The target is an RNase H type-1 domain-containing protein from Halobacteria.

Target sequence: MTPSALGTSLVLSFDGSVRYGPANATPTGAGVGYVVSEGEPLVVGSWAPAAFVSSTHVEYRALVAGARAVAALAEHRDVASLHVRGDAAAVVDAVDPARAGEAGDEVTRRRVAEVRDLFAPIPEVTYRTVSRGRNERAHELARRPHEAGRPE

Starting binder sequence: PMSREEELEEFEKYLLEKAKKKYGEKALEEVSRIFASIVAATVTLPVSVVKDLAKADIESYLDDLEEEEEEQ

This is the structural model for those sequences.
Amino acid sequence: MTPSALGTSLVLSFDGSVRYGPANATPTGAGVGYVVSEGEPLVVGSWAPAAFVSSTHVEYRALVAGARAVAALAEHRDVASLHVRGDAAAVVDAVDPARAGEAGDEVTRRRVAEVRDLFAPIPEVTYRTVSRGRNERAHELARRPHEAGRPE
Amino acid sequence: PMSREEELEEFEKYLLEKAKKKYGEKALEEVSRIFASIVAATVTLPVSVVKDLAKADIESYLDDLEEEEEEQ
């Protein structure tokens, strides 16, 4: 990797989605979605996690997946700054060092630690909770695994 | 000297073999789907970057297969 004085600036948007049955009581599936952009989208990810328990945990899985993608890109280019966006305030606040309080359960602490470790080589990382309407692409990607079209 | 397509096909086979050995047949459909999705999204990126991105996403999916007991 060649150092650059003008390394790139990336934006990571993430979302986790849970699908519920007709009675809105039993989850039937989940999806993770992320977009990494450099002005324009560079890479996107979307899949159905194999197991899940809550929408918050699926949001964390989406964030970890996006962070791993950013880290993979950073192996090949100089990333000077990263801006992280999501619409789950609890998740965004938990990973933002400026807003983090006492950590939650052990799983949450591990996921937060992994994200921070993955971002550690990046000189400037900022976080922002955004509305669902400003997170539409990540949301669409998170819904894609459990909204596969129905043939007619 | 392999083409981009040949190099990616070979790497996909490698990832599928690893997933099959550790997790069996149940992982293969989603691993293949994730790989195809990354390749389609990253047509302008060098092969080495695409491989690392695909590996990262697939590892994230496979980690989810192993985390069943960590949820209460």

Every structure here, and every verdict on whether binding rises, falls or holds, is computed rather than measured.

Do Ile34Val and Leu53Ala together reduce the binder's affinity for the target? Yes, predicted affinity falls sharply, and the starting design remains the incumbent. Originally, binder Ile34 rests against target Trp47, and binder Leu53 nestles among target Val43, Ala69 and Leu73. The mutant cannot be placed reliably. Both edits shorten a nonpolar side chain, probably leaving these hydrophobic surfaces poorly covered.

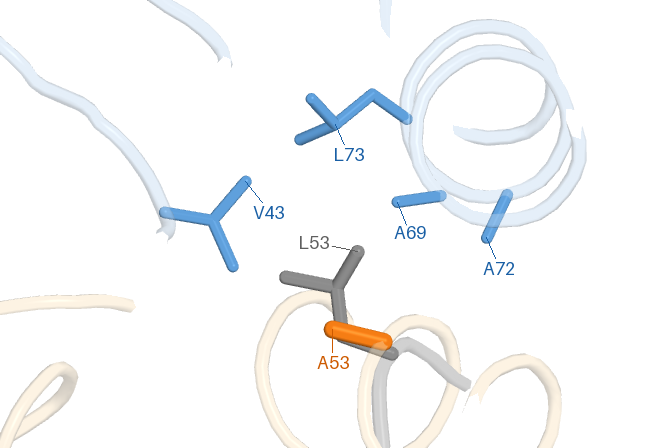
Leu53Ala, overlaid on the earlier pose near target Val43, Ala69 and Leu73, with the old side chain gray, the new one orange and target residues blue. Dashes in these pictures mark polar contacts in a single prediction; the discussion ignores those that don't recur across predictions.

Would Asp52Thr and Leu53Ile hurt how this binder sticks? Yes, they are predicted to hurt, and both are dropped. In the binder's third helix, Thr52 keeps aspartate's hydrogen bond to target His76 and adds contact with target Ala72. Ile53 still meets target Val43 and Leu73 but loses Ala69. Isoleucine branches closer to the backbone than leucine and may fit less well, though either edit could be responsible.

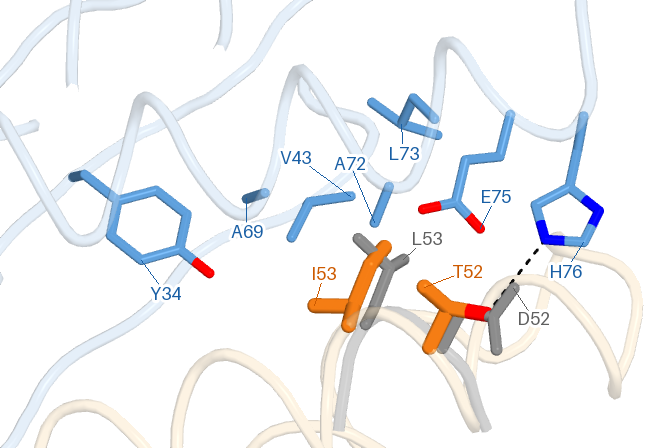
Leu53Ile and Asp52Thr, with target Val43, Ala69, Ala72, Leu73 and His76.

For the Glu59Lys and Ser60Gln mutant, which way does binding move? Steeply downward in the prediction, so the incumbent stays. Binder Ser60 lies against target Trp47 and Ala65 and hydrogen-bonds to Arg68, which binder Glu59 only grazes. No dependable complex emerges for the mutant. Glutamine may crowd the serine's niche, while lysine brings positive charge near an arginine.

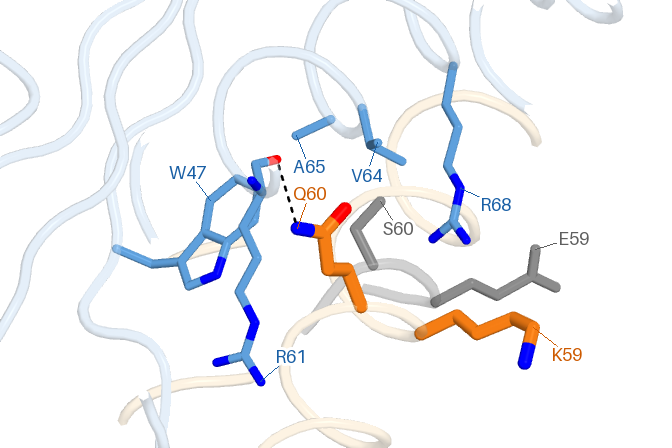
Ser60Gln and Glu59Lys, with target Trp47, Ala65 and Arg68.

What's the likely effect of Ile38Leu and Asp57Ser? Likely a loss in binding, and neither is kept. Binder position 38, in the second helix, only brushes the target's strands with either side chain. Binder Ser57 preserves aspartate's hydrogen bond to target Tyr34 and its contact with Trp47, but no longer fits closely against Tyr34. That looser fit may matter, despite new contacts from binder Ser60 to target Arg68 and binder Glu68 to target Ala51.

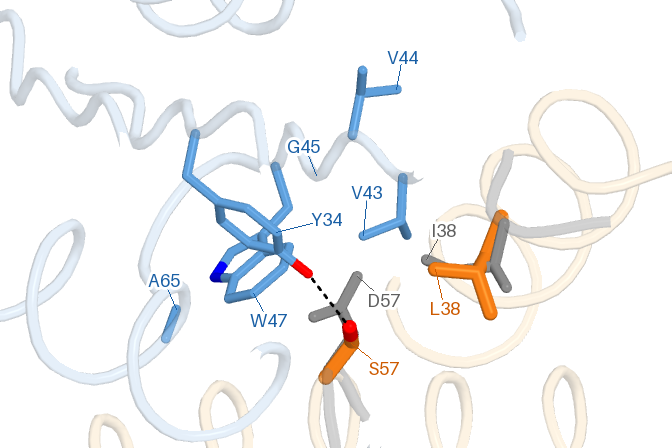
Asp57Ser and Ile38Leu, with target Tyr34, Val43, Val44 and Trp47.

Do Glu30Asp and Glu70Gly lower affinity? No, computed affinity seems steady, which leaves the incumbent in place. Binder Glu30 lies against target Trp47 and hydrogen-bonds to the backbone of Ala48, while binder Glu70 forms a salt bridge with target Arg110. Neither replacement holds a lasting contact. Binder Thr42 also leaves target Val43, as binder Glu68 reaches target Ala51. The two glutamates' interactions appear dispensable, perhaps because exposed polar groups are served nearly as well by water.

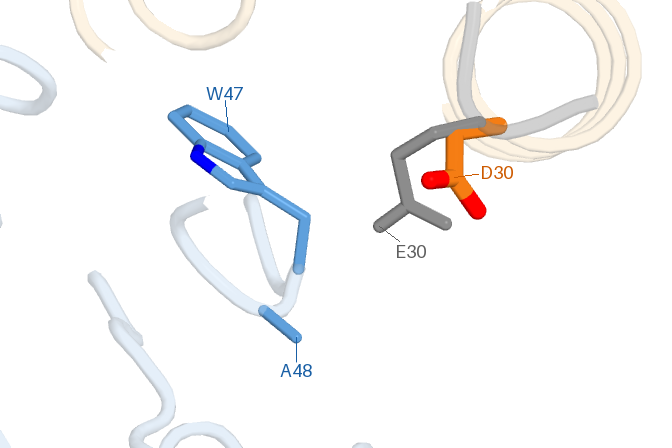
Glu30Asp, with target Trp47 and Ala48.

Would Leu53Pro and Tyr61Phe weaken the binder's hold? Yes, they are predicted to weaken it badly, and both are discarded. Binder Leu53 covers target Val43, Ala69 and Leu73, and binder Tyr61 leans on target Trp47, but the mutant's position is uncertain. Phenylalanine retains the aromatic ring, whereas proline gives up leucine's reach and tends to disrupt helices. Proline is thus the likelier cause, though it is not tested alone.

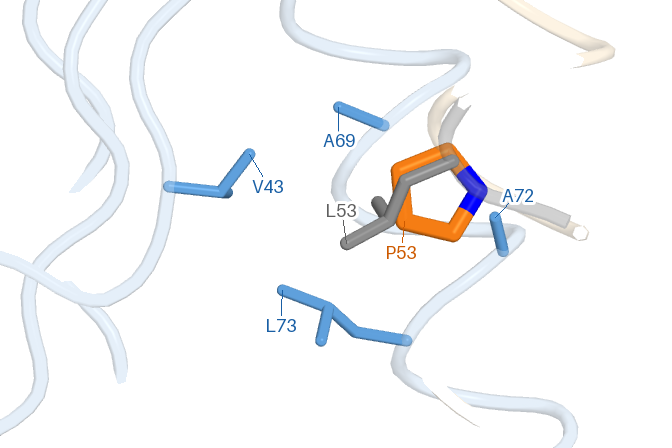
Leu53Pro, overlaid on the earlier pose near target Val43, Ala69 and Leu73.

With Glu30Ile and Ser60Gly, in which direction does binding change? Downward, by a large predicted margin, so neither carries forward. The model finds no convincing arrangement for this mutant. Isoleucine cannot make binder Glu30's hydrogen bond to target Ala48, but that bond has already proved expendable in another mutant. Suspicion falls more on binder Gly60, which lacks serine's hydroxyl for target Arg68, offers less surface to Trp47 and Ala65, and may loosen the helix.

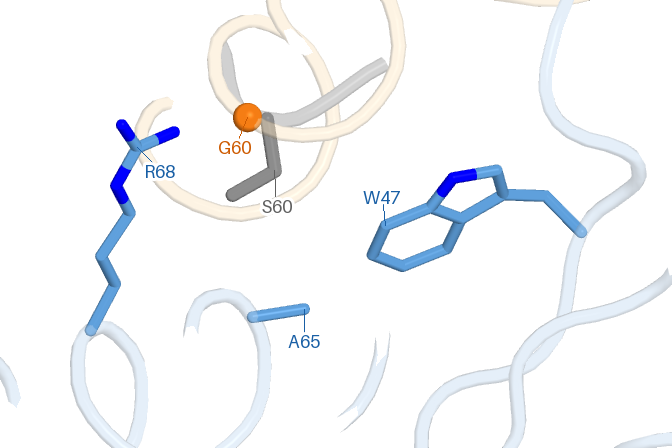
Ser60Gly, overlaid on the earlier pose near target Trp47, Ala65 and Arg68.

What should we expect from Val49Ile and Glu71Leu? Likely no real change in binding, and the incumbent stands. Binder Ile49 sits against target His76 just as valine does. Near the binder's end, Glu71 skims target Val53, His57 and Val107, and Leu71 skims only Val53. Binder Glu68 picks up target Ala51, but the extra nonpolar bulk seems to find little to bury.

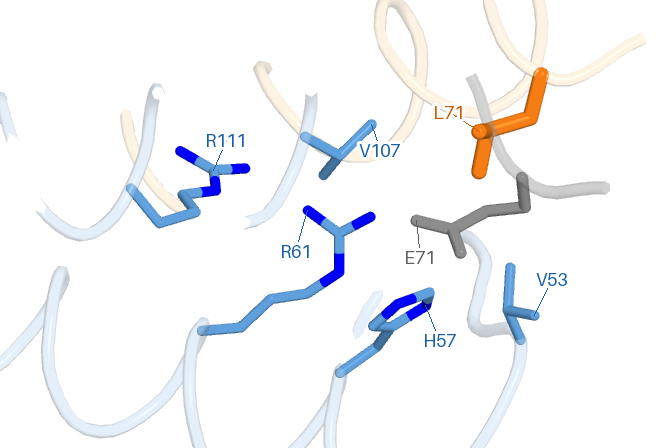
Glu71Leu, with target Val53, His57 and Val107.

Do Ala41Tyr and Asp64Glu reduce affinity? No, predicted affinity increases greatly, and this mutant becomes the incumbent. In the binder's second helix, Ala41 hardly reaches target Leu42 and Val44, whereas Tyr41 lies against Val44 and hydrogen-bonds to Arg137. In the third helix, the longer Glu64 keeps contact with target Pro49 and Arg61, trading aspartate's salt bridge with Arg61 for a hydrogen bond to Trp47. Both edits plausibly help by reaching farther, and their shares cannot be separated.

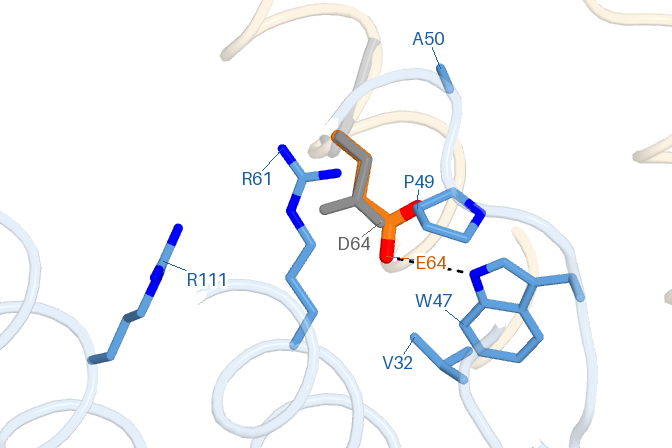
Asp64Glu, with target Trp47, Pro49 and Arg61.

Would Ser60Trp and Glu64Asp hurt the new incumbent's binding? Yes, they are predicted to hurt severely, and both are rejected. The mutant has no trustworthy placement on the target. Binder position 64 merely returns to a residue the starting design accommodates, so tryptophan is the stronger suspect. Its double ring probably cannot fit where binder Ser60 tucks among target Trp47, Ala65 and Arg68.

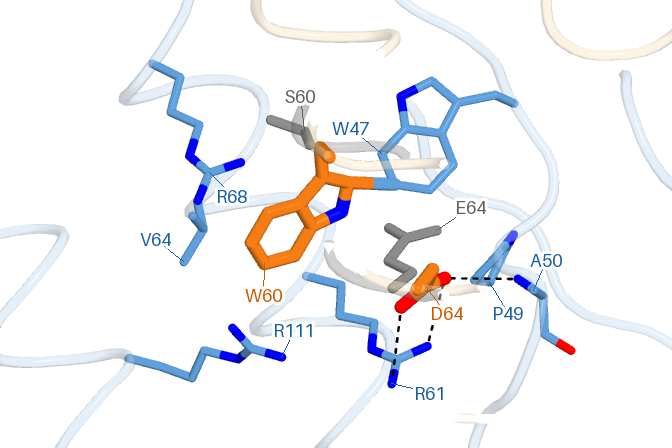
Ser60Trp and Glu64Asp, with target Trp47, Pro49, Arg61 and Arg68.

For Tyr23Phe and Val49Glu, which way does binding go? Upward: predicted binding improves, and both edits join the incumbent. Binder position 23, in the first helix, has no persistent target contact before or after. Binder Glu49 keeps valine's contact with target His76 and adds a salt bridge to Arg77, while binder Tyr41 loses its hydrogen bond to target Arg137. The new charge pair is the most visible explanation, although Phe23 could contribute through the binder's fold.

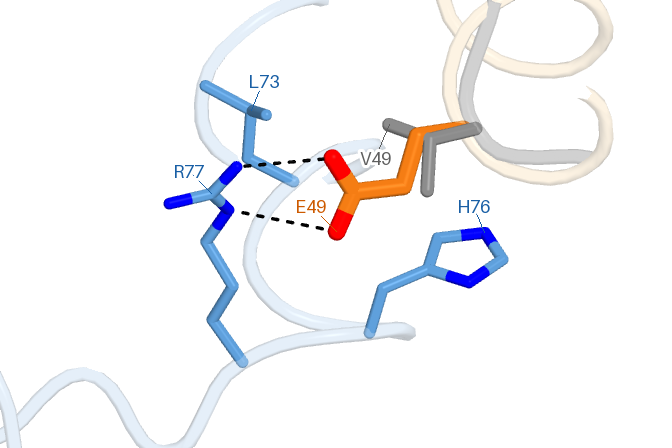
Val49Glu, with target Leu73, His76 and Arg77.

What's the likely effect of Asp57Arg and Asp63Tyr? Likely a heavy loss in binding, so the incumbent is unchanged. Binder Asp57 hydrogen-bonds to target Tyr34 and fits against both it and Trp47, while binder Asp63 forms a salt bridge with target Arg68. The mutant yields no credible bound structure. Arginine may be too long for the first site, tyrosine cannot supply the second's charge, and together they make the binder less acidic opposite an arginine-rich surface.

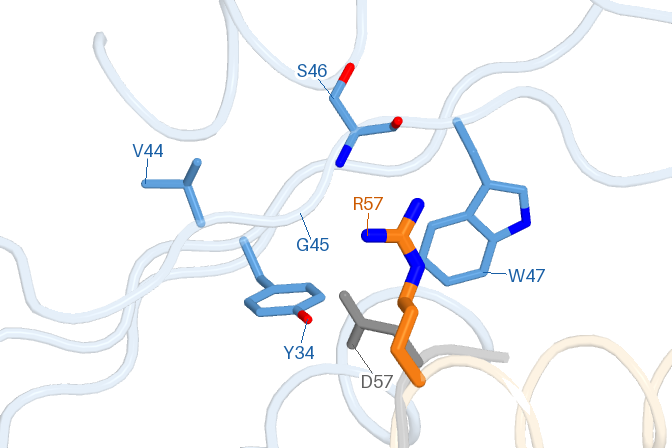
Asp57Arg, with target Tyr34, Gly45 and Trp47.

Do the reversions Glu49Val and Glu64Asp reduce affinity? Yes, modelled affinity decreases, and both glutamates stay. Binder Val49 still touches target His76 but forfeits the salt bridge to Arg77. Binder Asp64 retains the hydrogen bond to target Trp47 and the contact with Arg61, even forming a salt bridge there. The contacts therefore point more toward position 49, and suggest that reaching Trp47 does not strictly require glutamate at 64.

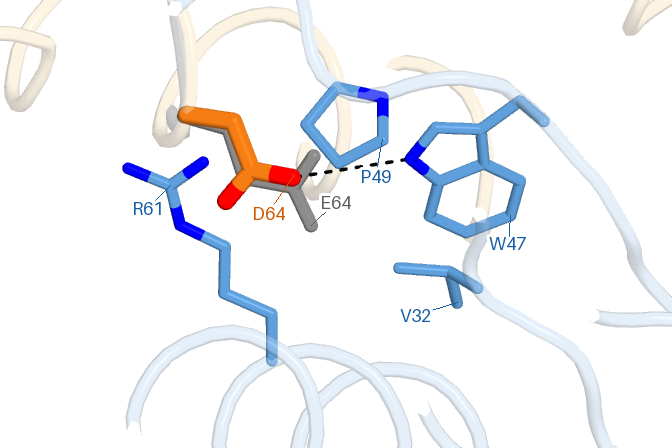
Glu64Asp, with target Trp47, Pro49 and Arg61.

Would Ala56Gly and Glu67His hurt how the binder sticks? Yes, a large loss is predicted, and neither is adopted. In the incumbent, binder Ala56 presses against target Arg68 and binder Glu67 pairs with target Arg111. How the mutant would sit is unresolved. Glycine removes a methyl group and favors helices less, while the mostly neutral histidine is a poor partner for arginine. Either could account for the drop.

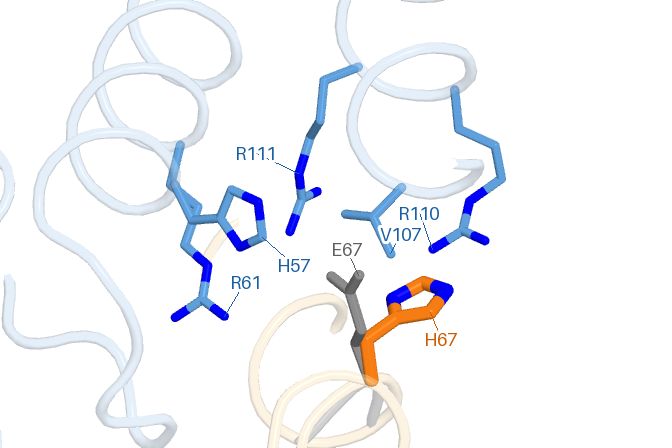
Glu67His, with target His57, Arg61, Arg110 and Arg111.

With Glu30Gln and Tyr61Arg, where does binding head? Far downward, by prediction, and the incumbent holds. Binder Glu30, by now only grazing target Trp47 and Ala48, gives way to a glutamine with no stable contact. Binder Arg61 still lies against Trp47, as tyrosine does, but binder Ile34 loses that ring and binder Tyr41 loses target Pro41 and Leu42. New contacts with target Arg68, Ala72 and His76 apparently fail to compensate. Replacing an aromatic ring with a flexible, charged chain may unsettle the neighboring second helix.

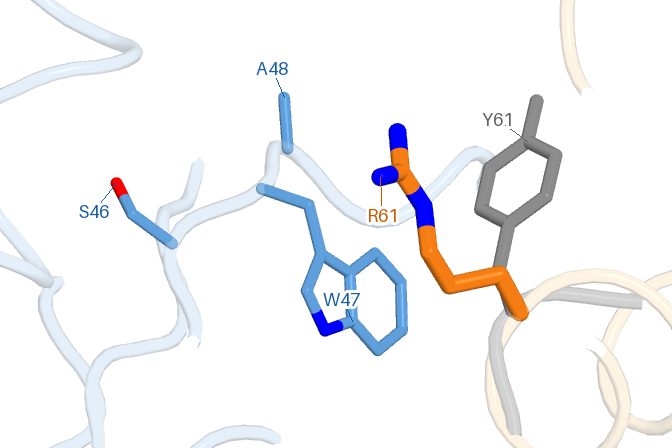
Tyr61Arg, with target Ser46, Trp47 and Ala48.

What are Glu49Asp and Ala56Thr likely to do? They likely cause a large loss in binding, and are not kept. The shorter binder Asp49 preserves the salt bridge to target Arg77 but loses contact with His76. Binder Thr56 meets target Arg68 as alanine does, yet its branched side chain may nudge the helix: binder Ser60 parts from target Ala65. Binder Tyr41 also loses target Leu42, while binder Glu30 regains target Trp47. These modest shifts only partly explain so large a fall.

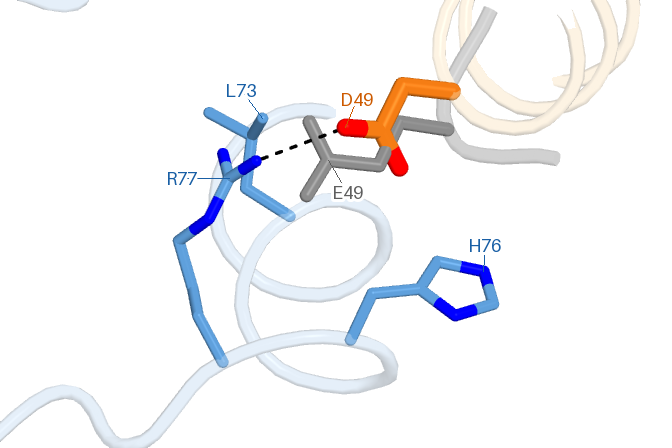
Glu49Asp, with target Leu73, His76 and Arg77.

Which design comes out best overall? The one carrying Tyr23Phe, Ala41Tyr, Val49Glu and Asp64Glu, which is predicted to bind far better than the start and has a confidently modelled interface.

Final binder sequence: PMSREEELEEFEKYLLEKAKKKFGEKALEEVSRIFASIVAYTVTLPVSEVKDLAKADIESYLDELEEEEEEQ

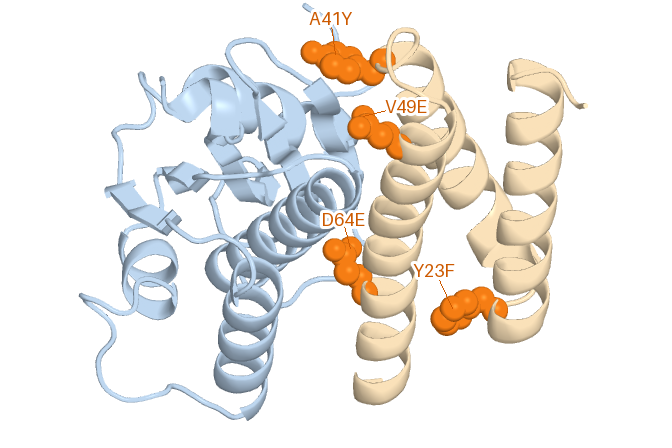
The whole final complex, with the target pale blue, the binder pale orange and side chains that differ from the start as orange spheres.

What does this target want from a binder? The predictions favor close nonpolar cover of its strands and adjoining helix, though paired edits make each position's role an inference. On the binder, that means leucine at 53 for target Val43, Ala69 and Leu73, isoleucine at 34 and an aromatic residue at 61 around target Trp47, and tyrosine at 41 along target Pro41 to Val44. Small side chains suit the tight spots: alanine at 56 and serine at 60, both beside target Arg68.

Around that core, the predictions favor acidic binder residues. Asp57 hydrogen-bonds to target Tyr34 and Asp52 to target His76, while Glu49 is long enough to engage both target His76 and Arg77. Glu64 meets target Trp47 and Arg61, and binder Asp63, Glu67 and Glu68 pair with target Arg68, Arg111 and Arg61 respectively. Binder positions 30, 70 and 71 look more forgiving. The changes to avoid, on these predictions, are shrinking or reshaping Leu53, enlarging positions 56 or 60, putting glycine or proline within the contacting stretch of the third helix, and adding positive charge to the face that meets the target.